This target offers a binder a mixed surface. Greasy patches, some of them aromatic, sit beside loops carrying both positive and negative charges. A good partner must cover the first with hydrophobic side chains and still satisfy the second, often within a single turn of helix. The target is a 2'-5' RNA ligase family protein from Alphaproteobacteria, and the binder is an 80-residue minibinder.

Everything below, structures and outcomes alike, was computed by a structure prediction model; nothing has been tested at the bench.

Target sequence: MLVIVSRLDIGAADRKWIEGIRRDHDPQRAIIDAHFTHVFPFAFSSTAEVISHAATIAASTDVVTFQLSKAAAVRDATAPRSLVFLLPTEGELEIRRLHDRLYSGVLAPMLRADIPFVSHVTVAAFDRNDEAERMARELEPFNTQGKLTAMDLLEFDGATVTELHRFQFR

Starting binder sequence: RRIRDLNAAEMARELERAMAADLREFRRVLDEAKAVVAERRRENGGDDDDEELRRQEAVVRMFSGIFDFMIHSGQVVNNQ

Here is the predicted structure of the unmutated complex.
Amino acid sequence: MLVIVSRLDIGAADRKWIEGIRRDHDPQRAIIDAHFTHVFPFAFSSTAEVISHAATIAASTDVVTFQLSKAAAVRDATAPRSLVFLLPTEGELEIRRLHDRLYSGVLAPMLRADIPFVSHVTVAAFDRNDEAERMARELEPFNTQGKLTAMDLLEFDGATVTELHRFQFR
Amino acid sequence: RRIRDLNAAEMARELERAMAADLREFRRVLDEAKAVVAERRRENGGDDDDEELRRQEAVVRMFSGIFDFMIHSGQVVNNQ
Repeated sequence: MLVIVSRLDIGAADRKWIEGIRRDHDPQRAIIDAHFTHVFPFAFSSTAEVISHAATIAASTDVVTFQLSKAAAVRDATAPRSLVFLLPTEGELEIRRLHDRLYSGVLAPMLRADIPFVSHVTVAAFDRNDEAERMARELEPFNTQGKLTAMDLLEFDGATVTELHRFQFR
Repeated sequence: RRIRDLNAAEMARELERAMAADLREFRRVLDEAKAVVAERRRENGGDDDDEELRRQEAVVRMFSGIFDFMIHSGQVVNNQ
């Protein structure tokens, strides 16, 4: 499976804080570090076409300056699990535009039009929704400022992430 | 075709098709595959020499991880 993400370029204190939450509460903490997802997991026959497409998009994408200062509990309708997202309060529009531009050309058929895009960084999962809601309330106020300087094409086999290509933004 | 009639390679292809369709279909097929493989493991009594069963368990483990990753990546049906 393929996925396109950006890791966070953030200060050491903010990284320690985010990864500390994830260590205690995020089942995926050992698989991948904190990230935004731009293109959600998909199957595709030609990795080379995906690389060419993503390279074109990255070449016309400026470095994204972002701020995370809101948290939300989100209930997964397809599983009995609630997630805690950190939400961008600056940079959201730029991340949305990058998402939309990536879902063009060879990737346009991969868009799940029935699922609205909400840019976020996942930090926790809980069996109980009230625990997720409590964490979301207790995390605020916070202000994590950072940059997205690149995006990564990753391959995921259900256990291990392999980086196939890194695309620098301009 | 029923998941019970599939070998590991056929099961993987069926899960791939379901995943491409939508998350609800993917979850449905994944849950059926999990149930079939869990039942076979119980009936097998823990026999580690059943190579086909081990391959089917690996397929289920792989696609379970993929489903969890898709949920974490924000492809969540969360419209309340």

On the target, Met1, Val3, Pro41 and Phe156 form one greasy area, and Leu83 and Phe85 lie in another. Asp26, Asp76, Arg81, Arg112 and Asp114 supply the charges. The binder meets them mainly with its third helix and the loop that follows. Each trial changed the best design so far, called the parent.

## Trial 1: M19A/H72V/V76I/N79R

In the starting design, Met19 on helix 1 rested against target Met1, and its backbone hydrogen-bonded to Arg112. His72, on helix 3, hydrogen-bonded to Asp26 and also touched Gln28 and Thr122. In the loop beyond, Val76 lay against Asp76, while Asn79 had no lasting contact.

The four mutations together underperformed the parent in silico, so the starting design stayed in place. Val72 kept Gln28 and a backbone hydrogen bond to Thr122 but lost Asp26, probably because valine's side chain cannot hydrogen-bond. Ala19 no longer reached Met1, and Ile76 and Arg79 made only light contacts.

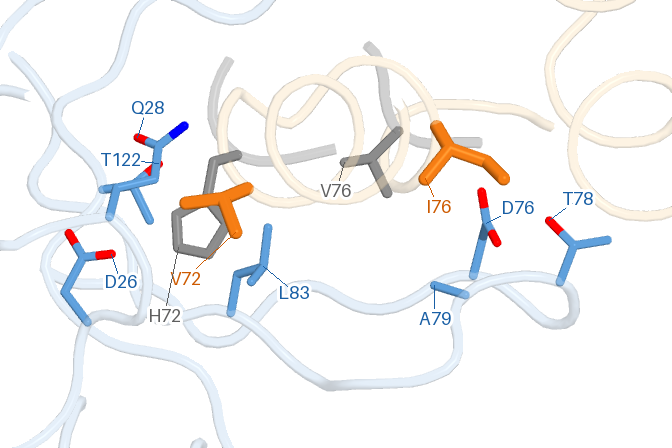
Close-up of H72V and V76I near target residues Asp26, Gln28, Asp76 and Thr122, with the old side chains gray, the new ones orange and the target's residues blue. Each close-up shows one of several predicted models, with close polar atoms joined by dashes; the text goes by what most predictions agree on, which may be fewer bonds.

## Trial 2: F69M/Q75P

Phe69 sat on helix 3 against Val3, Gln28, Pro41 and Phe156 of the target. Gln75, at the start of the following loop, touched Phe40, Arg112 and Ile115.

By the model, this pair was more likely to bind than the parent, and both mutations were carried forward. Met69 kept Pro41 and Phe156 while giving up Val3 and Gln28. Pro75 moved to a light contact with Phe85. Methionine may suit this spot because it stays hydrophobic without phenylalanine's rigid ring, though the trial cannot separate its effect from that of the proline.

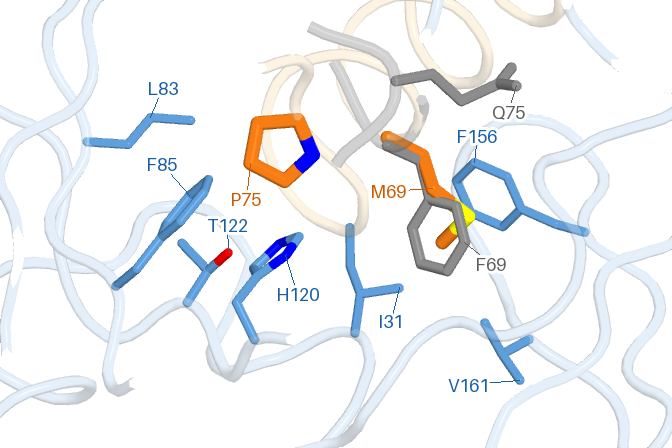
Close-up of F69M and Q75P, with target residues Leu83, Phe85, His120 and Phe156 among those drawn.

## Trial 3: E16D/F63L/I66T/D68R

Glu16 on helix 1 and Phe63 on helix 3 both leaned on target Met1. Ile66 covered Met1 and Phe156, and Asp68 brushed Gln28.

Computed binding went down sharply, and the parent was kept. Asp16 and Leu63 lost their contacts, and Thr66 held Met1 but not Phe156. Arg68 gained a backbone hydrogen bond to Gln28, which did not make up the difference. Part of the drop may come from threonine being smaller and more polar than isoleucine beside a greasy patch, but four changes were made at once.

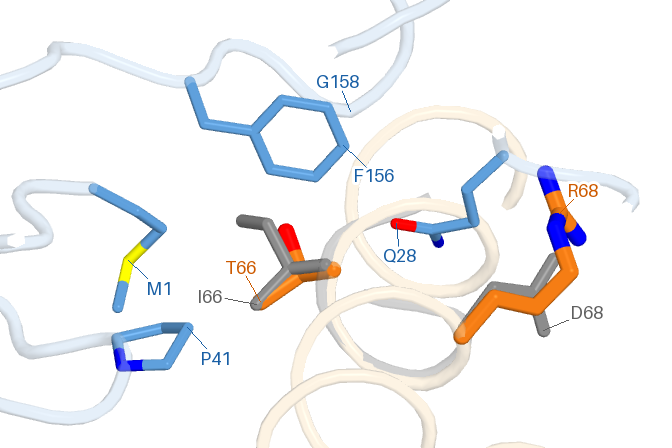
Close-up of I66T and D68R, with target residues Met1, Gln28, Pro41 and Phe156 among those drawn.

## Trial 4: R24F/N78P

Arg24, on helix 2, only grazed Thr78 of the target. Asn78, in the loop after helix 3, had no steady partner.

The double mutant outperformed the parent in silico and replaced it. Phe24 now rested on Ala77 and Thr78, and Pro78 also met Ala77. Nearby, the binder's Ile71 exchanged a contact with Ala79 for one with Asp76. A likely reason is that two more hydrophobic side chains now covered the loop around Ala77; how much each contributed is unknown.

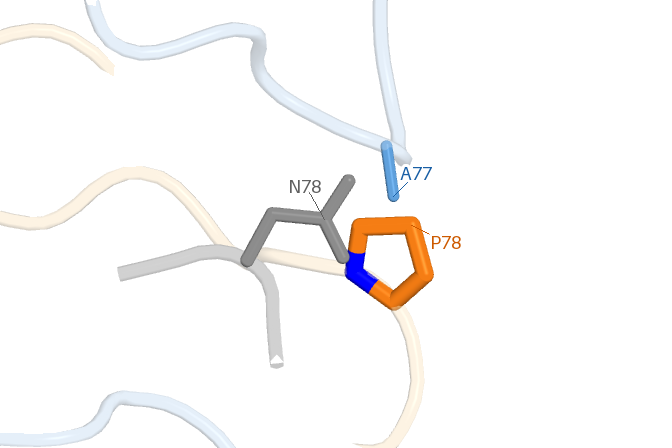
Close-up of N78P beside target residue Ala77, with the old binder laid onto the new pose.

## Trial 5: E16L/S73V

Glu16 again lay against Met1. Ser73, near the end of helix 3, hydrogen-bonded to Thr37, touched Phe40, and made a backbone hydrogen bond to His120.

This design was much less likely to bind, by the model, and the parent stood. Leu16 found no steady contact. Val73 lightly touched His35, Thr37, Phe40 and Pro41, but both of serine's hydrogen bonds were gone. Valine has no hydroxyl group to replace the one lost, which may account for some of the fall.

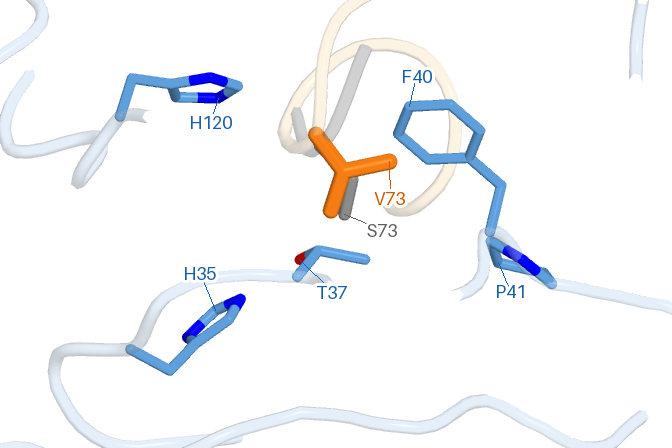
Close-up of S73V among target residues Thr37, Phe40, Pro41 and His120.

## Trial 6: L23I/F63Y/M69Q

Leu23, on helix 2, touched Ile115 and made a backbone hydrogen bond to Asp114. Phe63 rested on Met1, and Met69 on Pro41 and Phe156.

The triple mutant fell far behind the parent in silico and was dropped. The model could not place it reliably, so there are no new contacts to interpret. Glutamine's polar side chain is a plausible culprit beside Pro41 and Phe156, but the other two mutations may have mattered as well.

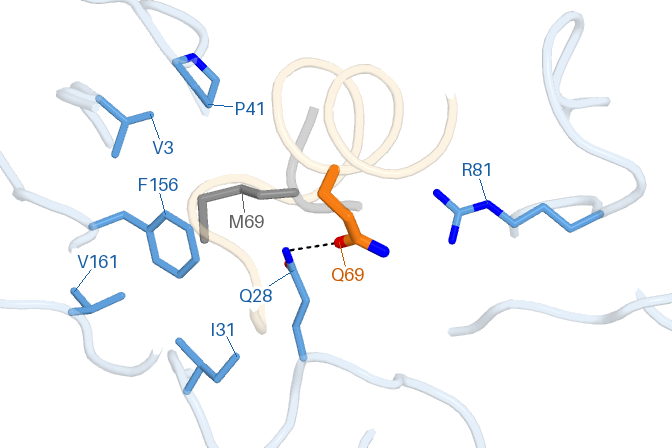
Close-up of M69Q, with target residues Val3, Gln28, Pro41 and Phe156 among those drawn.

## Trial 7: D22E/P75Q

Asp22, in the loop before helix 2, sat against target Asp114. Pro75 had by now settled among Val74, Asp76, Leu83 and Phe85.

Computed binding dropped steeply, and the parent was retained. Gln75 kept only slight contacts with Asp76, Ile115 and Pro116, while Glu22 skimmed Arg112 and Asp114. Contacts from Leu23 to Ile115 and from Phe63 to Met1 also disappeared. The polar glutamine was probably a poorer match than proline for Leu83 and Phe85, though D22E may share the blame.

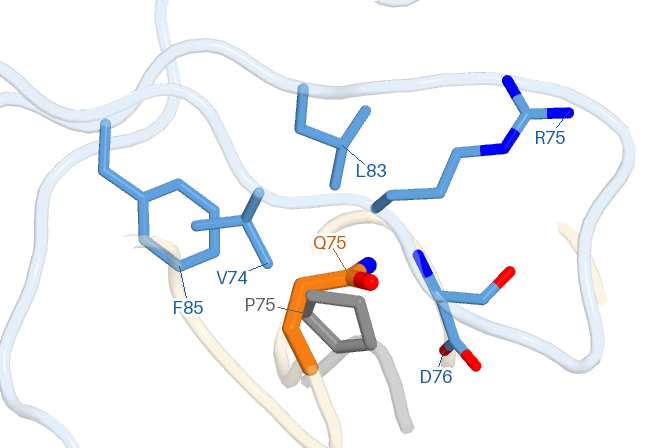
Close-up of P75Q among target residues Val74, Asp76, Leu83 and Phe85.

## Trial 8: I71N/V76H

Ile71, on helix 3, lay against target Asp76. Val76, in the loop, made backbone hydrogen bonds to Asp76 and Ala77 and rested on Thr78.

The pair severely underperformed in silico, leaving the parent unchanged. No dependable placement emerged, so the new side chains' contacts are unknown. The parent's contacts do not explain why the loss was so large.

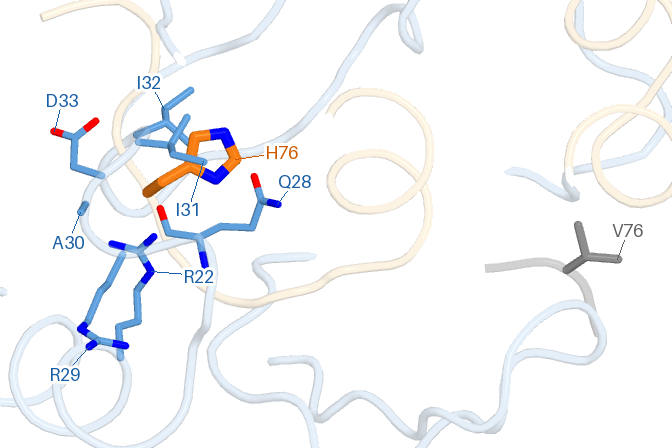
Close-up of V76H, with the variant laid onto the parent's pose and target residues Arg22, Gln28 and Asp33 among those drawn.

## Trial 9: H72K/V76T

His72 still held its hydrogen bond to Asp26, along with Gln28 and Thr122. Val76 had the same backbone bonds to Asp76 and Ala77 as before.

By the model, this version was far less likely to bind, and the parent remained. Again the predicted placement was too uncertain to read. Lysine's positive charge might have been expected to suit Asp26, so simple charge pairing does not account for the result.

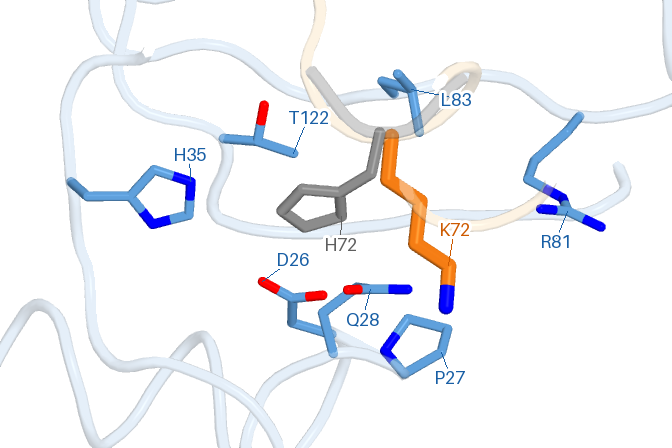
Close-up of H72K, with the variant laid onto the parent's pose and target residues Asp26, Gln28 and Thr122 among those drawn.

## Trial 10: D22T/L23A/M62K/H72Q

Asp22 touched Asp114, and Leu23 met Ile115 while its backbone hydrogen-bonded to Asp114. Met62, on helix 3, rested on Asp157. His72 joined Asp26, Gln28 and Thr122.

The four mutations together raised computed binding, and all became part of the new parent. Gln72 kept the hydrogen bond to Asp26 and the contact with Gln28, with backbone hydrogen bonds to His120 and Thr122. Thr22 stayed on Asp114, and Ala23 kept its backbone bond but lost Ile115. Lys62 only skimmed Asp157 and Gly158. Glutamine probably works at position 72 because it is polar and uncharged, like a neutral histidine; the rest of the gain cannot be assigned.

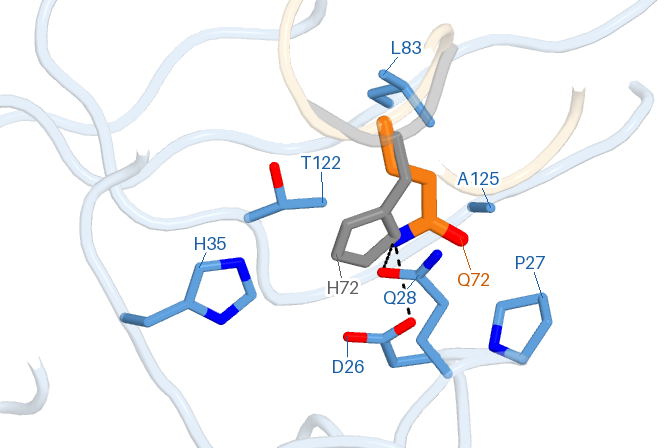
Close-up of H72Q, with target residues Asp26, Gln28 and Thr122 among those drawn.

## Trial 11: A23P/M69E

Ala23 contributed its backbone hydrogen bond to Asp114. Met69 covered Pro41 and Phe156.

This double mutant did far worse than the parent in silico and was set aside. The model gave no trustworthy pose. Glutamate would bring a negative charge to a greasy patch, a likely problem, although the proline in helix 2 could also have done harm.

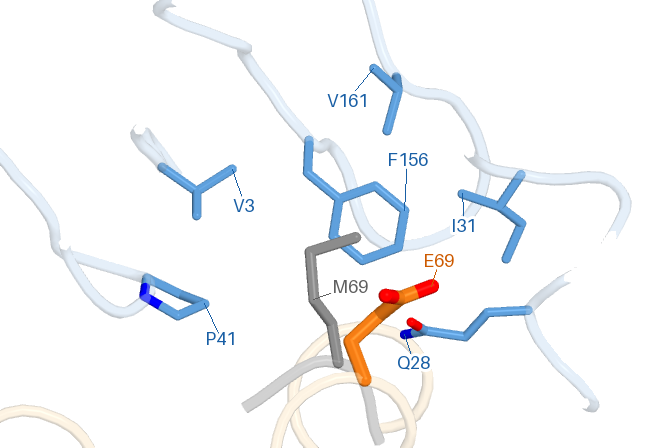
Close-up of M69E, with the variant laid onto the parent's pose and target residues Val3, Pro41 and Phe156 among those drawn.

## Trial 12: E16D/A21T/K62M

Glu16 rested on Met1, Ala21 brushed Arg112, and Lys62 lightly touched Asp157 and Gly158.

Computed binding went down, and the parent kept its place. Met62 regained a firmer contact with Asp157, and Thr21 grazed Asp114 as well as Arg112. Asp16 made only faint contact with Met1 and Ala43, perhaps because aspartate is shorter than glutamate.

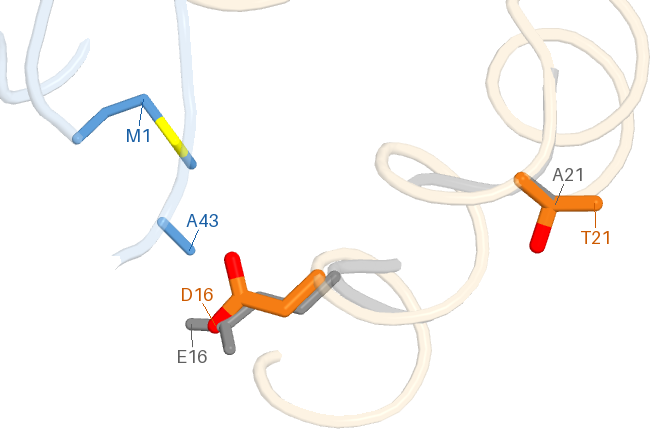
Close-up of E16D and A21T, with target residues Met1 and Ala43 drawn.

## Trial 13: F24L/D68R/Q72T

Phe24 lay on Ala77 and Thr78. Asp68 now formed a salt bridge with target Arg81, and Gln72 held Asp26.

The trio was much less likely to bind, by the model, and was not adopted. Leu24 kept Thr78 but lost Ala77. Thr72 touched Gln28 and Thr122 without the hydrogen bond to Asp26. Arg68 gave up the salt bridge, and placing a positive charge near Arg81 is one likely cause of the fall.

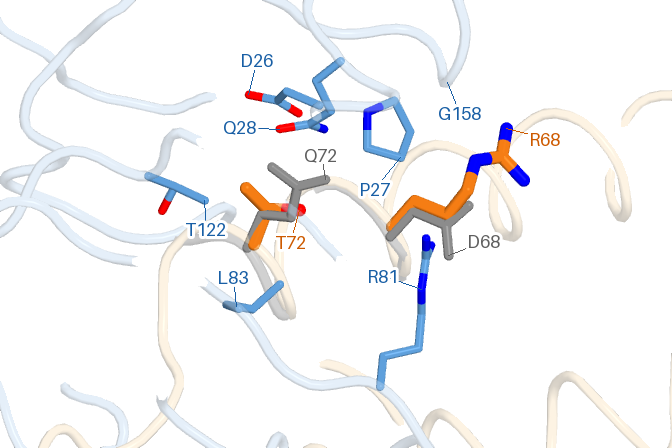
Close-up of Q72T and D68R, with target residues Asp26, Gln28, Arg81 and Thr122 among those drawn.

## Trial 14: A21V/M69F

Ala21 only skimmed Arg112, while Met69 rested on Pro41 and Phe156.

The pair underperformed the parent in silico, which therefore stayed. Phe69 actually gained neighbors, reaching Val3, Gln28 and Ile31 as well. Meanwhile Val21 lost its slight contact, Glu16 left Met1, and Met19 lost its backbone bond to Arg112. The contacts do not settle which change mattered most, but more of them at position 69 did not bring a better prediction.

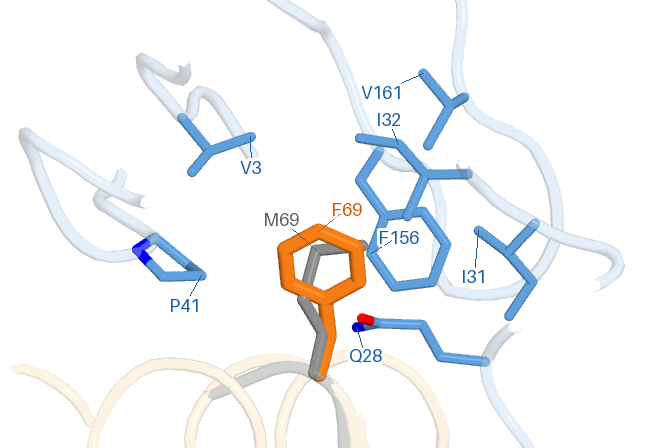
Close-up of M69F, with target residues Val3, Gln28, Ile31, Pro41 and Phe156 among those drawn.

## Trial 15: M19S/V76I/V77P

Met19 touched Met1 and Phe42, with its backbone bonded to Arg112. Val76 had its two backbone bonds and lay against Ala77 and Thr78. Val77 had no steady contact.

The triple mutant outperformed the parent in silico and took over from it. Ser19 kept only the backbone bond. Ile76 kept both of its own and spread to Asp114 and Ile115, while Pro77 met Pro116. Isoleucine's larger hydrophobic side chain may have helped, yet V76I was also part of the weaker set in Trial 1, so its value may depend on its surroundings.

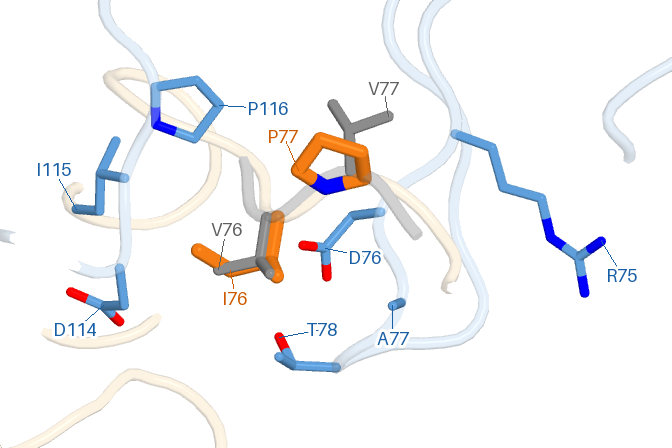
Close-up of V76I and V77P, with target residues Asp76, Thr78, Asp114, Ile115 and Pro116 among those drawn.

## The best design

The design from Trial 15 was the overall best, and it far outperformed the starting binder in silico, with a confidently predicted interface.

Final binder sequence: RRIRDLNAAEMARELERASAATAFEFRRVLDEAKAVVAERRRENGGDDDDEELRRQEAVVRKFSGIFDMMIQSGPIPPNQ

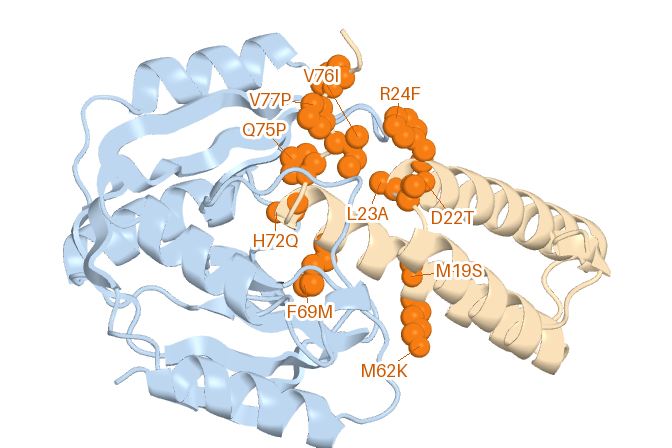
The whole final complex, with the target in pale blue, the binder in pale orange and the side chains that differ from the start as orange spheres.

## What this target wants from a binder

The predictions favor a third helix that alternates greasy and polar side chains. Position 69 is the clearest case: methionine fared better than phenylalanine, glutamine or glutamate against Pro41 and Phe156, although every comparison included other mutations. Isoleucine at 66 serves the same patch.

Position 72 favors a polar, uncharged side chain that can hydrogen-bond to Asp26. Histidine and glutamine did so; valine and threonine lost that bond, and lysine came with an unreliable pose. Serine at 73 is worth keeping for Thr37, and aspartate at 68 for Arg81, where arginine twice appeared in much weaker sets.

In the loop, proline at 75 suits the pocket around Leu83 and Phe85, and a hydrophobic residue at 76 is preferred to histidine or threonine. On helix 2, phenylalanine at 24 covers Ala77 and Thr78 better than arginine or leucine did. On helix 1, glutamate at 16 is the safer choice, since aspartate and leucine appeared only in weaker designs.

What to avoid, then, is polarity or charge against the Pro41 and Phe156 patch, positive charge near Arg81, and the loss of the Asp26 hydrogen bond. Because mutations were always tried in groups, these remain well-supported guesses rather than isolated effects.